User: Which surface of the target, a MerR family transcriptional regulator from Frankiaceae, does this nanobody cover?
Target: MSTIRRDESHPGLIRRNALQIGEVAERVGLSLRTVRYYEEAGLLVPTGRTPGGFRLYDDDAVDRLLLIKKMKPLGFTLEEMRSLLTVRDELADPGLTAQRRVELRERLRTWAVLAEQKLAALREQAGVAEDFVVGLHGDVERSRAGSDDPHGQPGQSAQQGRPSQVDDQQAQ
Starting nanobody: EVQLVESGGGLVQAGESLRLSCAASGSIPRLVIMGWYRQPPGKQREGVAAIISDGVRIYAESVKGRFAISKANAKNTVYLQMNSLRPEDTAVYYCKVLNVFESYWGQGTQVTVSS

This is the structural model for those sequences.
Amino acid sequence: MSTIRRDESHPGLIRRNALQIGEVAERVGLSLRTVRYYEEAGLLVPTGRTPGGFRLYDDDAVDRLLLIKKMKPLGFTLEEMRSLLTVRDELADPGLTAQRRVELRERLRTWAVLAEQKLAALREQAGVAEDFVVGLHGDVERSRAGSDDPHGQPGQSAQQGRPSQVDDQQAQ
Amino acid sequence: EVQLVESGGGLVQAGESLRLSCAASGSIPRLVIMGWYRQPPGKQREGVAAIISDGVRIYAESVKGRFAISKANAKNTVYLQMNSLRPEDTAVYYCKVLNVFESYWGQGTQVTVSS
Repeated sequence: MSTIRRDESHPGLIRRNALQIGEVAERVGLSLRTVRYYEEAGLLVPTGRTPGGFRLYDDDAVDRLLLIKKMKPLGFTLEEMRSLLTVRDELADPGLTAQRRVELRERLRTWAVLAEQKLAALREQAGVAEDFVVGLHGDVERSRAGSDDPHGQPGQSAQQGRPSQVDDQQAQ
Repeated sequence: EVQLVESGGGLVQAGESLRLSCAASGSIPRLVIMGWYRQPPGKQREGVAAIISDGVRIYAESVKGRFAISKANAKNTVYLQMNSLRPEDTAVYYCKVLNVFESYWGQGTQVTVSS
């Protein structure tokens, strides 16, 4: 017979995934100002209020913000993000006609195409940035090697230049 | 306010060719997919061919090797070259273009292929 156990933190409280805006912001790793911006833009809708009048949000709100957070680095506009969120909401409607579902599926395909193009552009930019960082590391190594051995003793500076340790410091 | 204008339909004999074109009367931002649908007599509307903004082309199995889709990006114009036409290709052909916000339909052009 297990010990009878009440919720000792608050015996009458029912947990319903009720989050205030600060907790939502913390969970998704966004500033409070950013979350309020998306709410004011209509991308996030509260599900209730506390007795004190503070807005409450559920896990669906967290999931929406995580999706928005993924779209923002790809350069999607607020209007584009709203369009995708609307499509996803409409597809979840059990009253959706077969014809409307086909139309929305076609629209999701345009989203996939556009997102792939934006991802490819980001990958190209990341390659350019990597080349710059490699170049900087090369510049650092040349500044040390040039001062180490003016007298022509081969290999001496190379033995001290355990370059793997420099890599480890640069790896973030 | 934006209208899609189809042209190039008509009556032809089996084995002949037609070229359909579809041009927008105004500006449609950031088109992603442009394509053709058809509605044969007494049947549901079906996809025929599409071209995606990255240049990928998609065809219905029934038209592969006979039809070719292309576009002129500067004019927001899409073309459908229809070769080796068959009586079962008889339909109203509709242009459709879409972006992430909405889709646009043409009013349709009749293609009739006689045996």

Expert: It covers a helical surface where the target's Thr110, Trp111, Val113 and Leu114 offer nonpolar packing. Around them lie acidic Glu79, Glu80 and Glu106, basic Arg107 and Arg109, and polar Ser83 and Gln117. All structures and binding outcomes here are computed, not measured. Numbering is sequential along each chain, with no antibody scheme.

User: What would you expect L98Y+F101L to do to binding?

Expert: Probably weaken it greatly. In the parent sequence, the best design so far, CDR3's Leu98 rests against the target's Glu106 and Thr110, while Phe101 lies across Glu79, Glu80 and Ser83. The candidate adds a ring at one position and removes one at the other, perhaps spoiling both fits. It cannot be placed reliably, so its contacts are unknown.

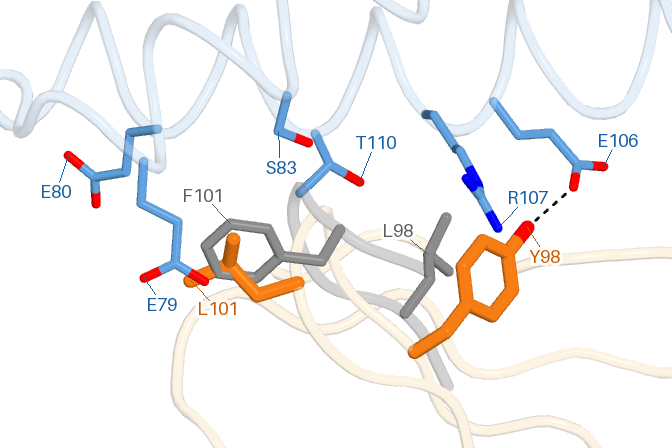
L98Y+F101L near target Glu79, Glu80, Glu106 and Thr110, with old side chains gray, new ones orange and target residues blue. These views use one predicted model apiece and draw its polar contacts as dashes; a bond that most other predictions lack is treated as absent in the text.

User: What's the verdict on N99L+F101G?

Expert: Unfavourable, with much weaker predicted binding. The binder's Asn99 only grazes the target's Arg107 and Thr110, but glycine removes Phe101's whole ring and may loosen CDR3. That is the likelier cause, though no dependable structure emerges to check it.

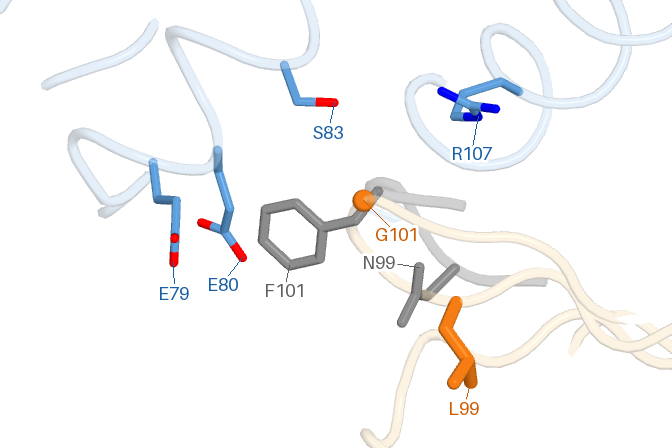
N99L+F101G near target Glu79, Glu80, Ser83 and Arg107.

User: Would the nanobody bind better or worse after K96Y+L98R+V100Y?

Expert: Far worse, by prediction. In CDR3, tyrosine cannot keep Lys96's salt bridge to the target's Glu106. Another tyrosine may crowd Val100's place against Thr110, Trp111 and Leu114, while arginine puts a long, charged chain where Leu98 packs. The resulting arrangement is unresolved.

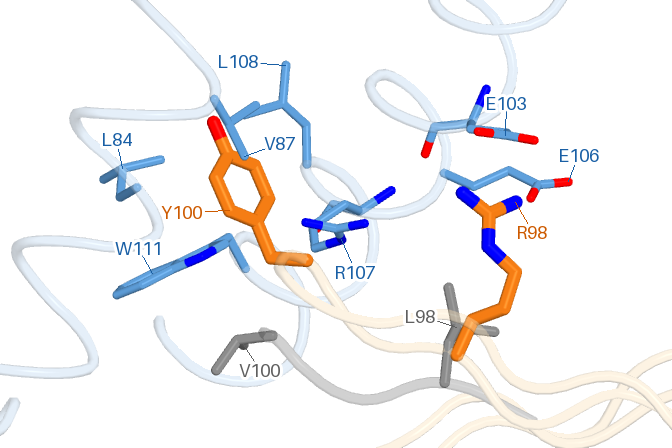
L98R and V100Y near target Glu106, Arg107 and Trp111.

User: Does V32P+S53N hold the target more firmly than the parent sequence does?

Expert: No, much less firmly in the model, with no clear docking position. CDR1's Val32 sits against the target's Thr110 and Val113, and proline could distort that loop. CDR2's Ser53 hydrogen-bonds to Gln117, and the longer asparagine may not reproduce that geometry.

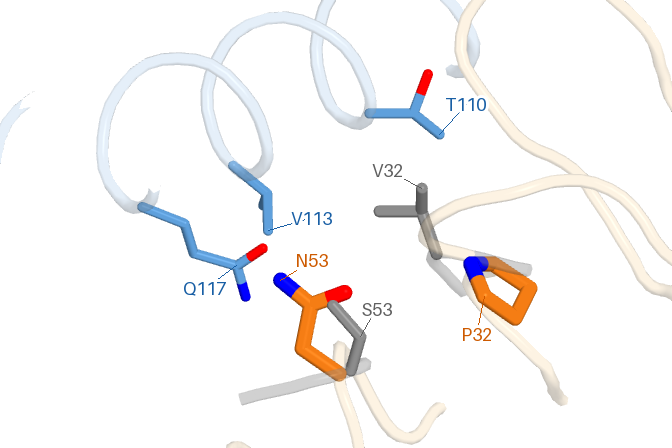
V32P+S53N near target Thr110, Val113 and Gln117.

User: Will the target be bound less tightly after V32S+I52F?

Expert: Yes, far less tightly, the prediction says. The binder's Val32 and CDR2's Ile52 both meet the target's Val113. Serine offers less nonpolar surface and phenylalanine may be too bulky, although the complex is too uncertain to confirm either idea.

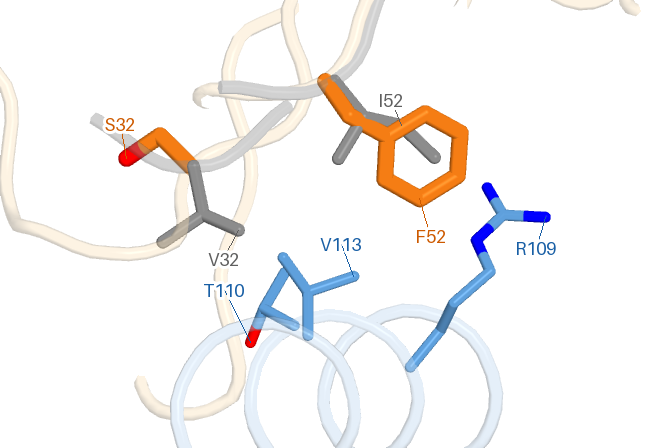
V32S+I52F near target Arg109, Thr110 and Val113.

User: Is F101Y+E102M likely to hurt the interaction?

Expert: Yes, it likely hurts it. Tyrosine keeps the binder's ring at 101 but adds a hydroxyl to accommodate near the target's Glu79 and Glu80. Methionine removes the charge of CDR3's Glu102, which only brushes Arg107. With no trustworthy placement, the cause stays open.

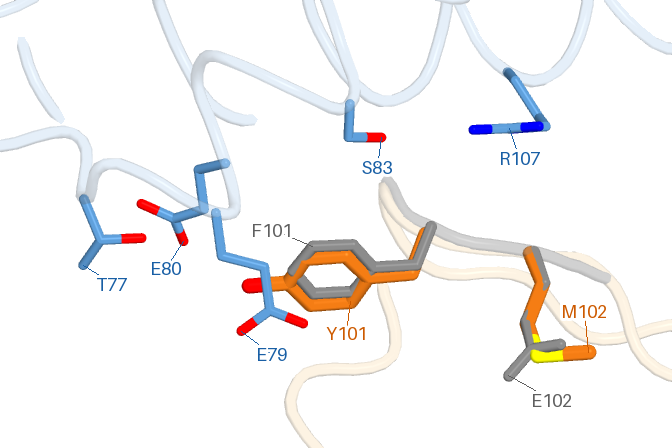
F101Y+E102M near target Glu79, Glu80, Ser83 and Arg107.

User: What should I33M+V100Y do to binding strength?

Expert: Probably reduce it sharply. CDR1's Ile33 leans on the target's Arg109 and Thr110, and methionine trades its branched shape for a flexible chain. Tyrosine may again be too large for Val100's site beside Trp111. The new contacts cannot be established.

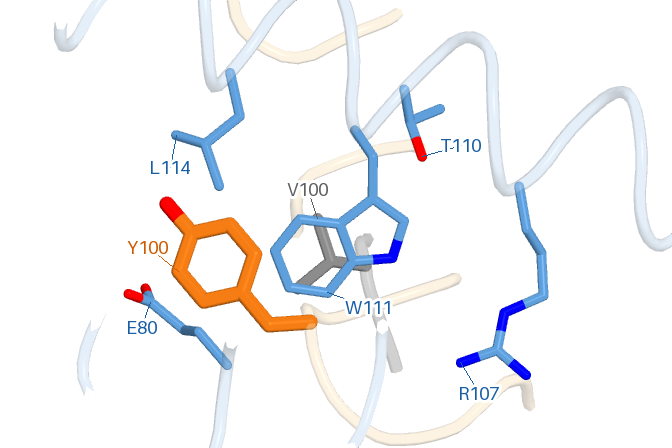
V100Y near target Thr110, Trp111 and Leu114.

User: And the verdict on I33K+N99Y?

Expert: Strongly unfavourable for predicted binding. Lysine would bring a positive charge to where the binder's Ile33 meets the target's Arg109, and tyrosine adds bulk at the lightly engaged Asn99. Either might explain why no convincing complex emerges.

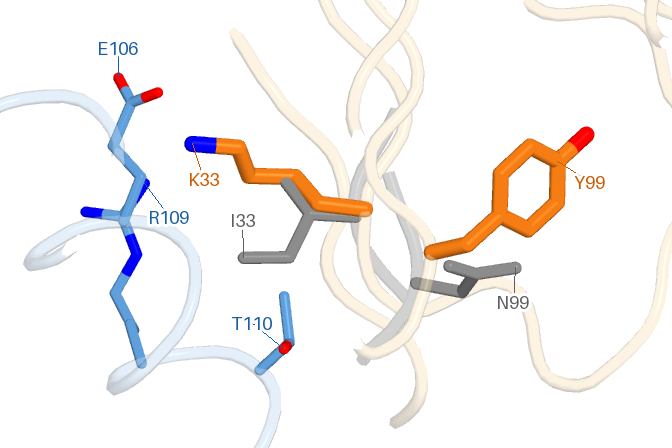
I33K+N99Y near target Glu106, Arg109 and Thr110.

User: Is binding better or worse with K96H+V100L?

Expert: Much worse, according to the model, which leaves the docking unsettled. Histidine is shorter than the binder's Lys96 and mostly neutral, so the salt bridge to the target's Glu106 probably goes. Leucine keeps position 100 nonpolar but changes its shape against Trp111 and Leu114.

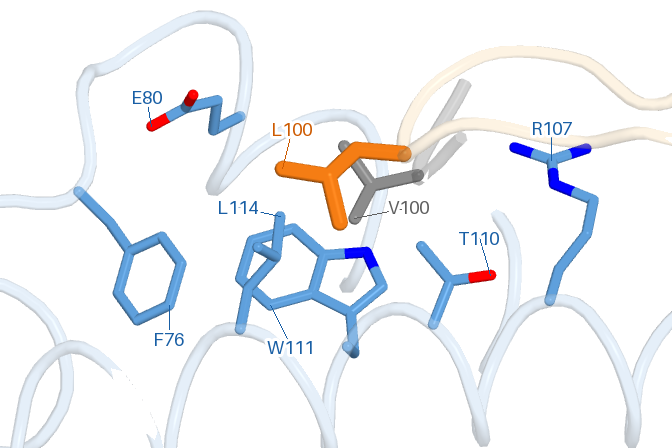
V100L near target Phe76, Thr110, Trp111 and Leu114.

User: Does I33Q+D54Q give a firmer hold than the parent sequence?

Expert: No, a less firm one is predicted. Glutamine makes the binder's position 33 polar where isoleucine packs against the target's Arg109 and Thr110. CDR2's Asp54 hardly reaches Gln117, so I suspect the former substitution, but there is no reliable geometry to judge from.

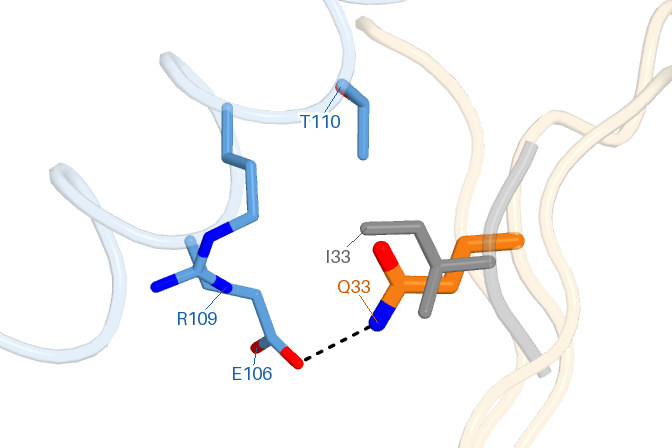
I33Q near target Glu106, Arg109 and Thr110.

User: Will I52Y+L98K+V100N loosen binding?

Expert: Yes, it is expected to loosen it greatly. The binder's Ile52, Leu98 and Val100 provide aliphatic packing on the target's Val113, Thr110 and Trp111, respectively. A larger ring, a charge and an amide may all match poorly, and the candidate finds no well-defined position.

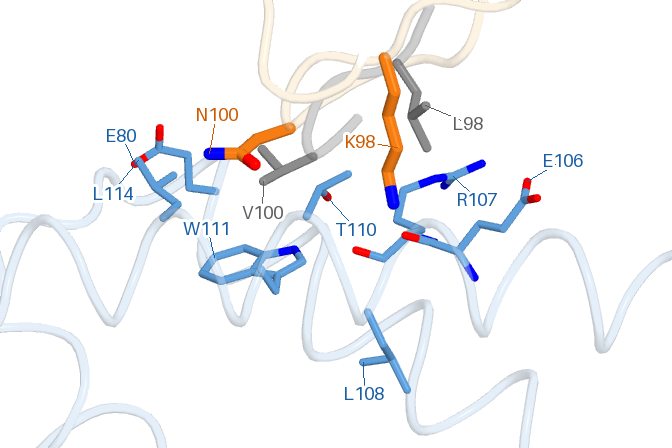
L98K and V100N near target Glu106, Thr110, Trp111 and Leu114.

User: Is S53G+F101S likely to harm the interaction?

Expert: Yes, probably severely. Glycine lacks the hydroxyl that the binder's Ser53 can offer the target's Gln117, and serine cannot cover Glu79, Glu80 and Ser83 as Phe101 does. Both remove contact surface, which may be why the placement is unreliable.

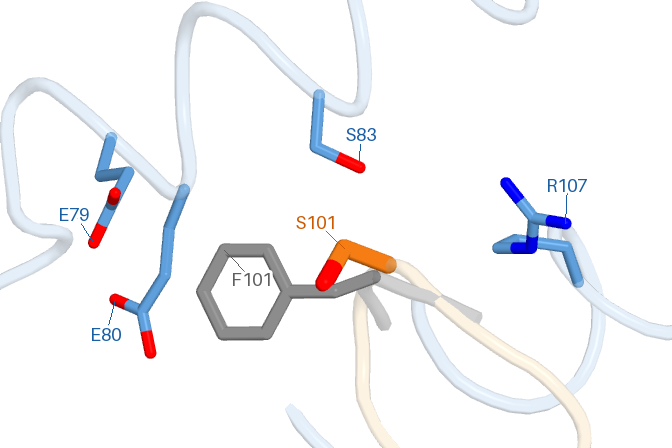
F101S near target Glu79, Glu80, Ser83 and Arg107.

User: What do you expect from V32T+E102P?

Expert: Probably far weaker binding. Threonine resembles the binder's Val32 in shape but brings a hydroxyl toward the target's Thr110 and Val113. Proline at 102 may constrain the backbone next to Phe101. Both explanations are inferences, as the bound arrangement is unclear.

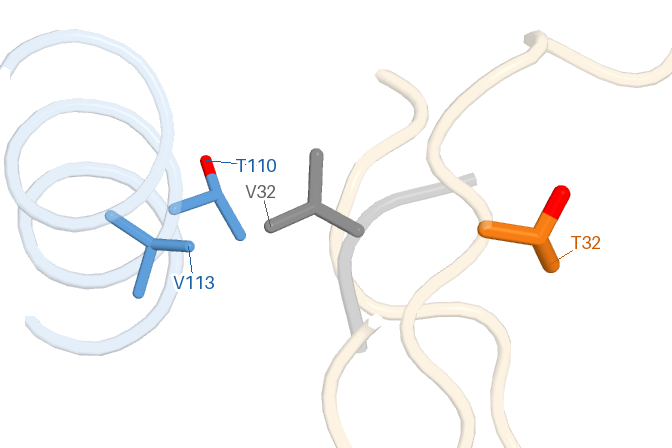
V32T near target Thr110 and Val113.

User: What's the verdict on S53I+I58E?

Expert: Favourable: predicted binding improves, and this becomes the parent sequence. In CDR2, Ile53 exchanges serine's hydrogen bond with the target's Gln117 for packing against Val113 and Gln117. Glu58 forms a salt bridge with Arg109, where isoleucine has no lasting contact. Added nonpolar contact and complementary charge could both contribute.

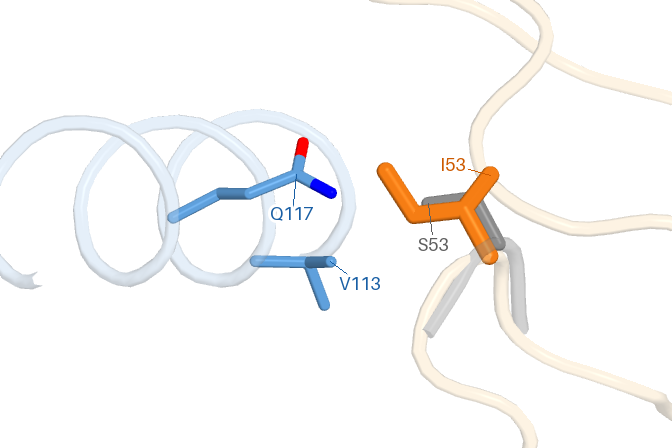
S53I near target Val113 and Gln117.

User: Would it bind better or worse after V32A+I33R?

Expert: Far worse than the new parent sequence, by prediction, and without a credible docking. Alanine shrinks the binder's Val32 where it meets the target's Thr110 and Val113. Arginine in place of Ile33 may be repelled by Arg109.

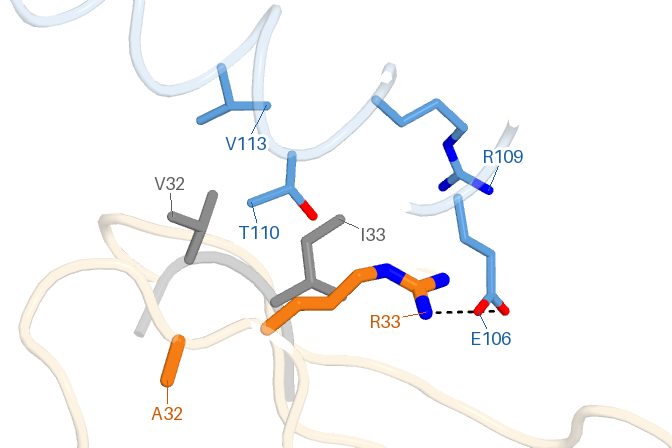
V32A+I33R near target Arg109, Thr110 and Val113.

User: Does L98D+N99T leave the target more firmly bound?

Expert: Yes, more firmly in the model, and both substitutions carry forward. The binder's Leu98 packs against the target's Thr110, whereas Asp98 sits near the like-charged Glu106. Position 99's backbone hydrogen bond moves from Thr110 to Arg107.

Elsewhere, the binder's Ile33 shifts from Arg109 and Thr110 to Val113, Arg30 gains packing on Leu114, and Val100 reaches Glu80, while framework Tyr37 loses its hydrogen bond to Glu106. The local contacts don't readily explain the gain, which may reflect this wider resettling.

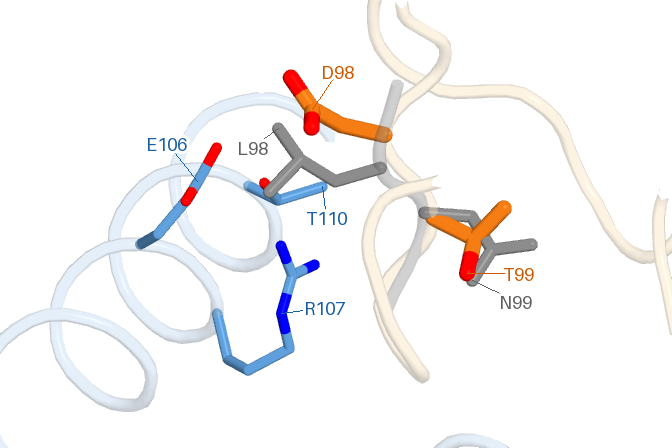
L98D+N99T near target Glu106, Arg107 and Thr110.

User: Will the target be bound less tightly after P29S+I52L+E102G?

Expert: No, it is predicted to be bound more tightly, making this the parent sequence. Little changes locally: CDR1's position 29 still has no stable contact, Leu52 meets the target's Val113 as isoleucine does, and Gly102 still only skims Arg107.

However, the binder's Arg30 switches its salt bridge from Glu80 to Glu79, leaving both Leu114 and the like-charged Lys118. Val100 also regains a backbone hydrogen bond to Ser83. The loops may be settling better, but no single substitution can be credited.

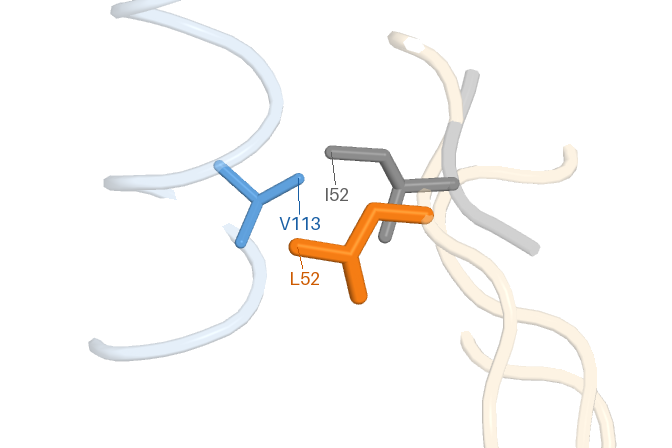
I52L near target Val113.

User: Is R30K+L52I+V100L likely to hurt the interaction?

Expert: Yes, it likely hurts it, so the parent sequence stays. The binder's Lys30 lacks arginine's salt bridge to the target's Glu79, lying instead against Leu114 and near positive Lys118. Ile52 makes only faint contact with Val113. Leu100 keeps valine's contacts and adds Phe76 and Glu80, but that apparently fails to offset the losses.

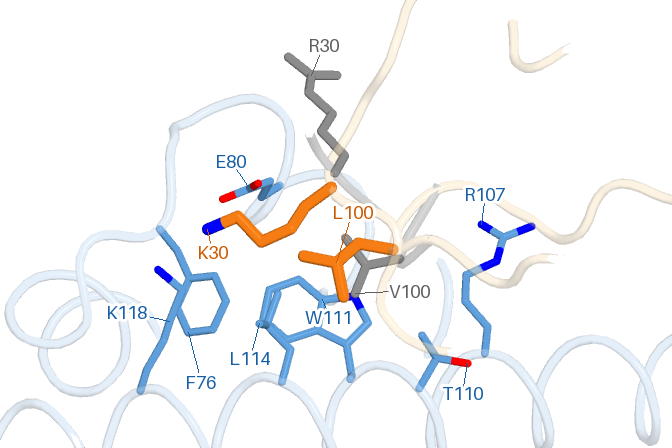
R30K and V100L near target Phe76, Trp111, Leu114 and Lys118.

User: Which design is best overall?

Expert: The one carrying P29S+I52L+S53I+I58E+L98D+N99T+E102G. It is predicted to bind far better than the starting nanobody, with moderate confidence in its interface.
Final sequence: EVQLVESGGGLVQAGESLRLSCAASGSISRLVIMGWYRQPPGKQREGVAAILIDGVREYAESVKGRFAISKANAKNTVYLQMNSLRPEDTAVYYCKVDTVFGSYWGQGTQVTVSS

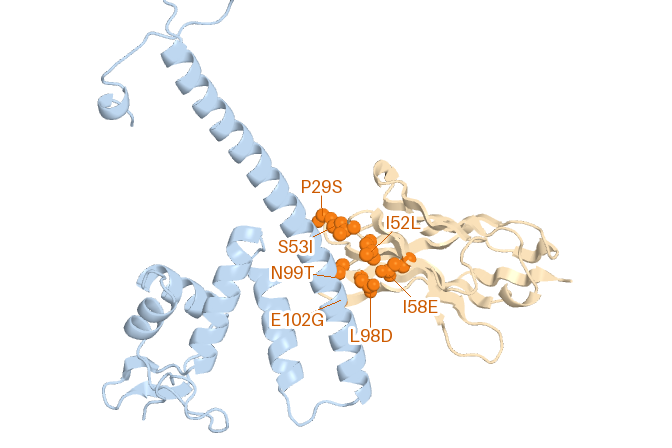
The final complex, with the target pale blue, the binder pale orange and side chains that differ from the start as orange spheres.

User: What does this target want from a binder?

Expert: The predictions favor branched, nonpolar side chains on the target's central patch. The binder's Val32 meets Thr110, Val113 and Leu114, Ile33 and Leu52 meet Val113, and Ile53 lies against Gln117. Val100 packs against Thr110, Trp111 and Leu114, with its backbone bonded to Ser83, while Phe101's ring covers Glu79, Glu80 and Ser83.

Around that patch, they favor the binder's Arg30 paired with Glu79 and Lys96 with Glu106, plus compact residues at 98 and 99, with Asp98 resting on Thr110. Glu58 arrives in an improved candidate, but its bridge to Arg109 is not among the final contacts.

Since substitutions always come in groups, individual lessons remain inferences. With that limit, the predictions argue against shrinking Val32 or making it polar, long flexible chains at 33, aromatic rings at 52, bulky or positive residues at 98, and replacing Lys96, Val100 or Phe101.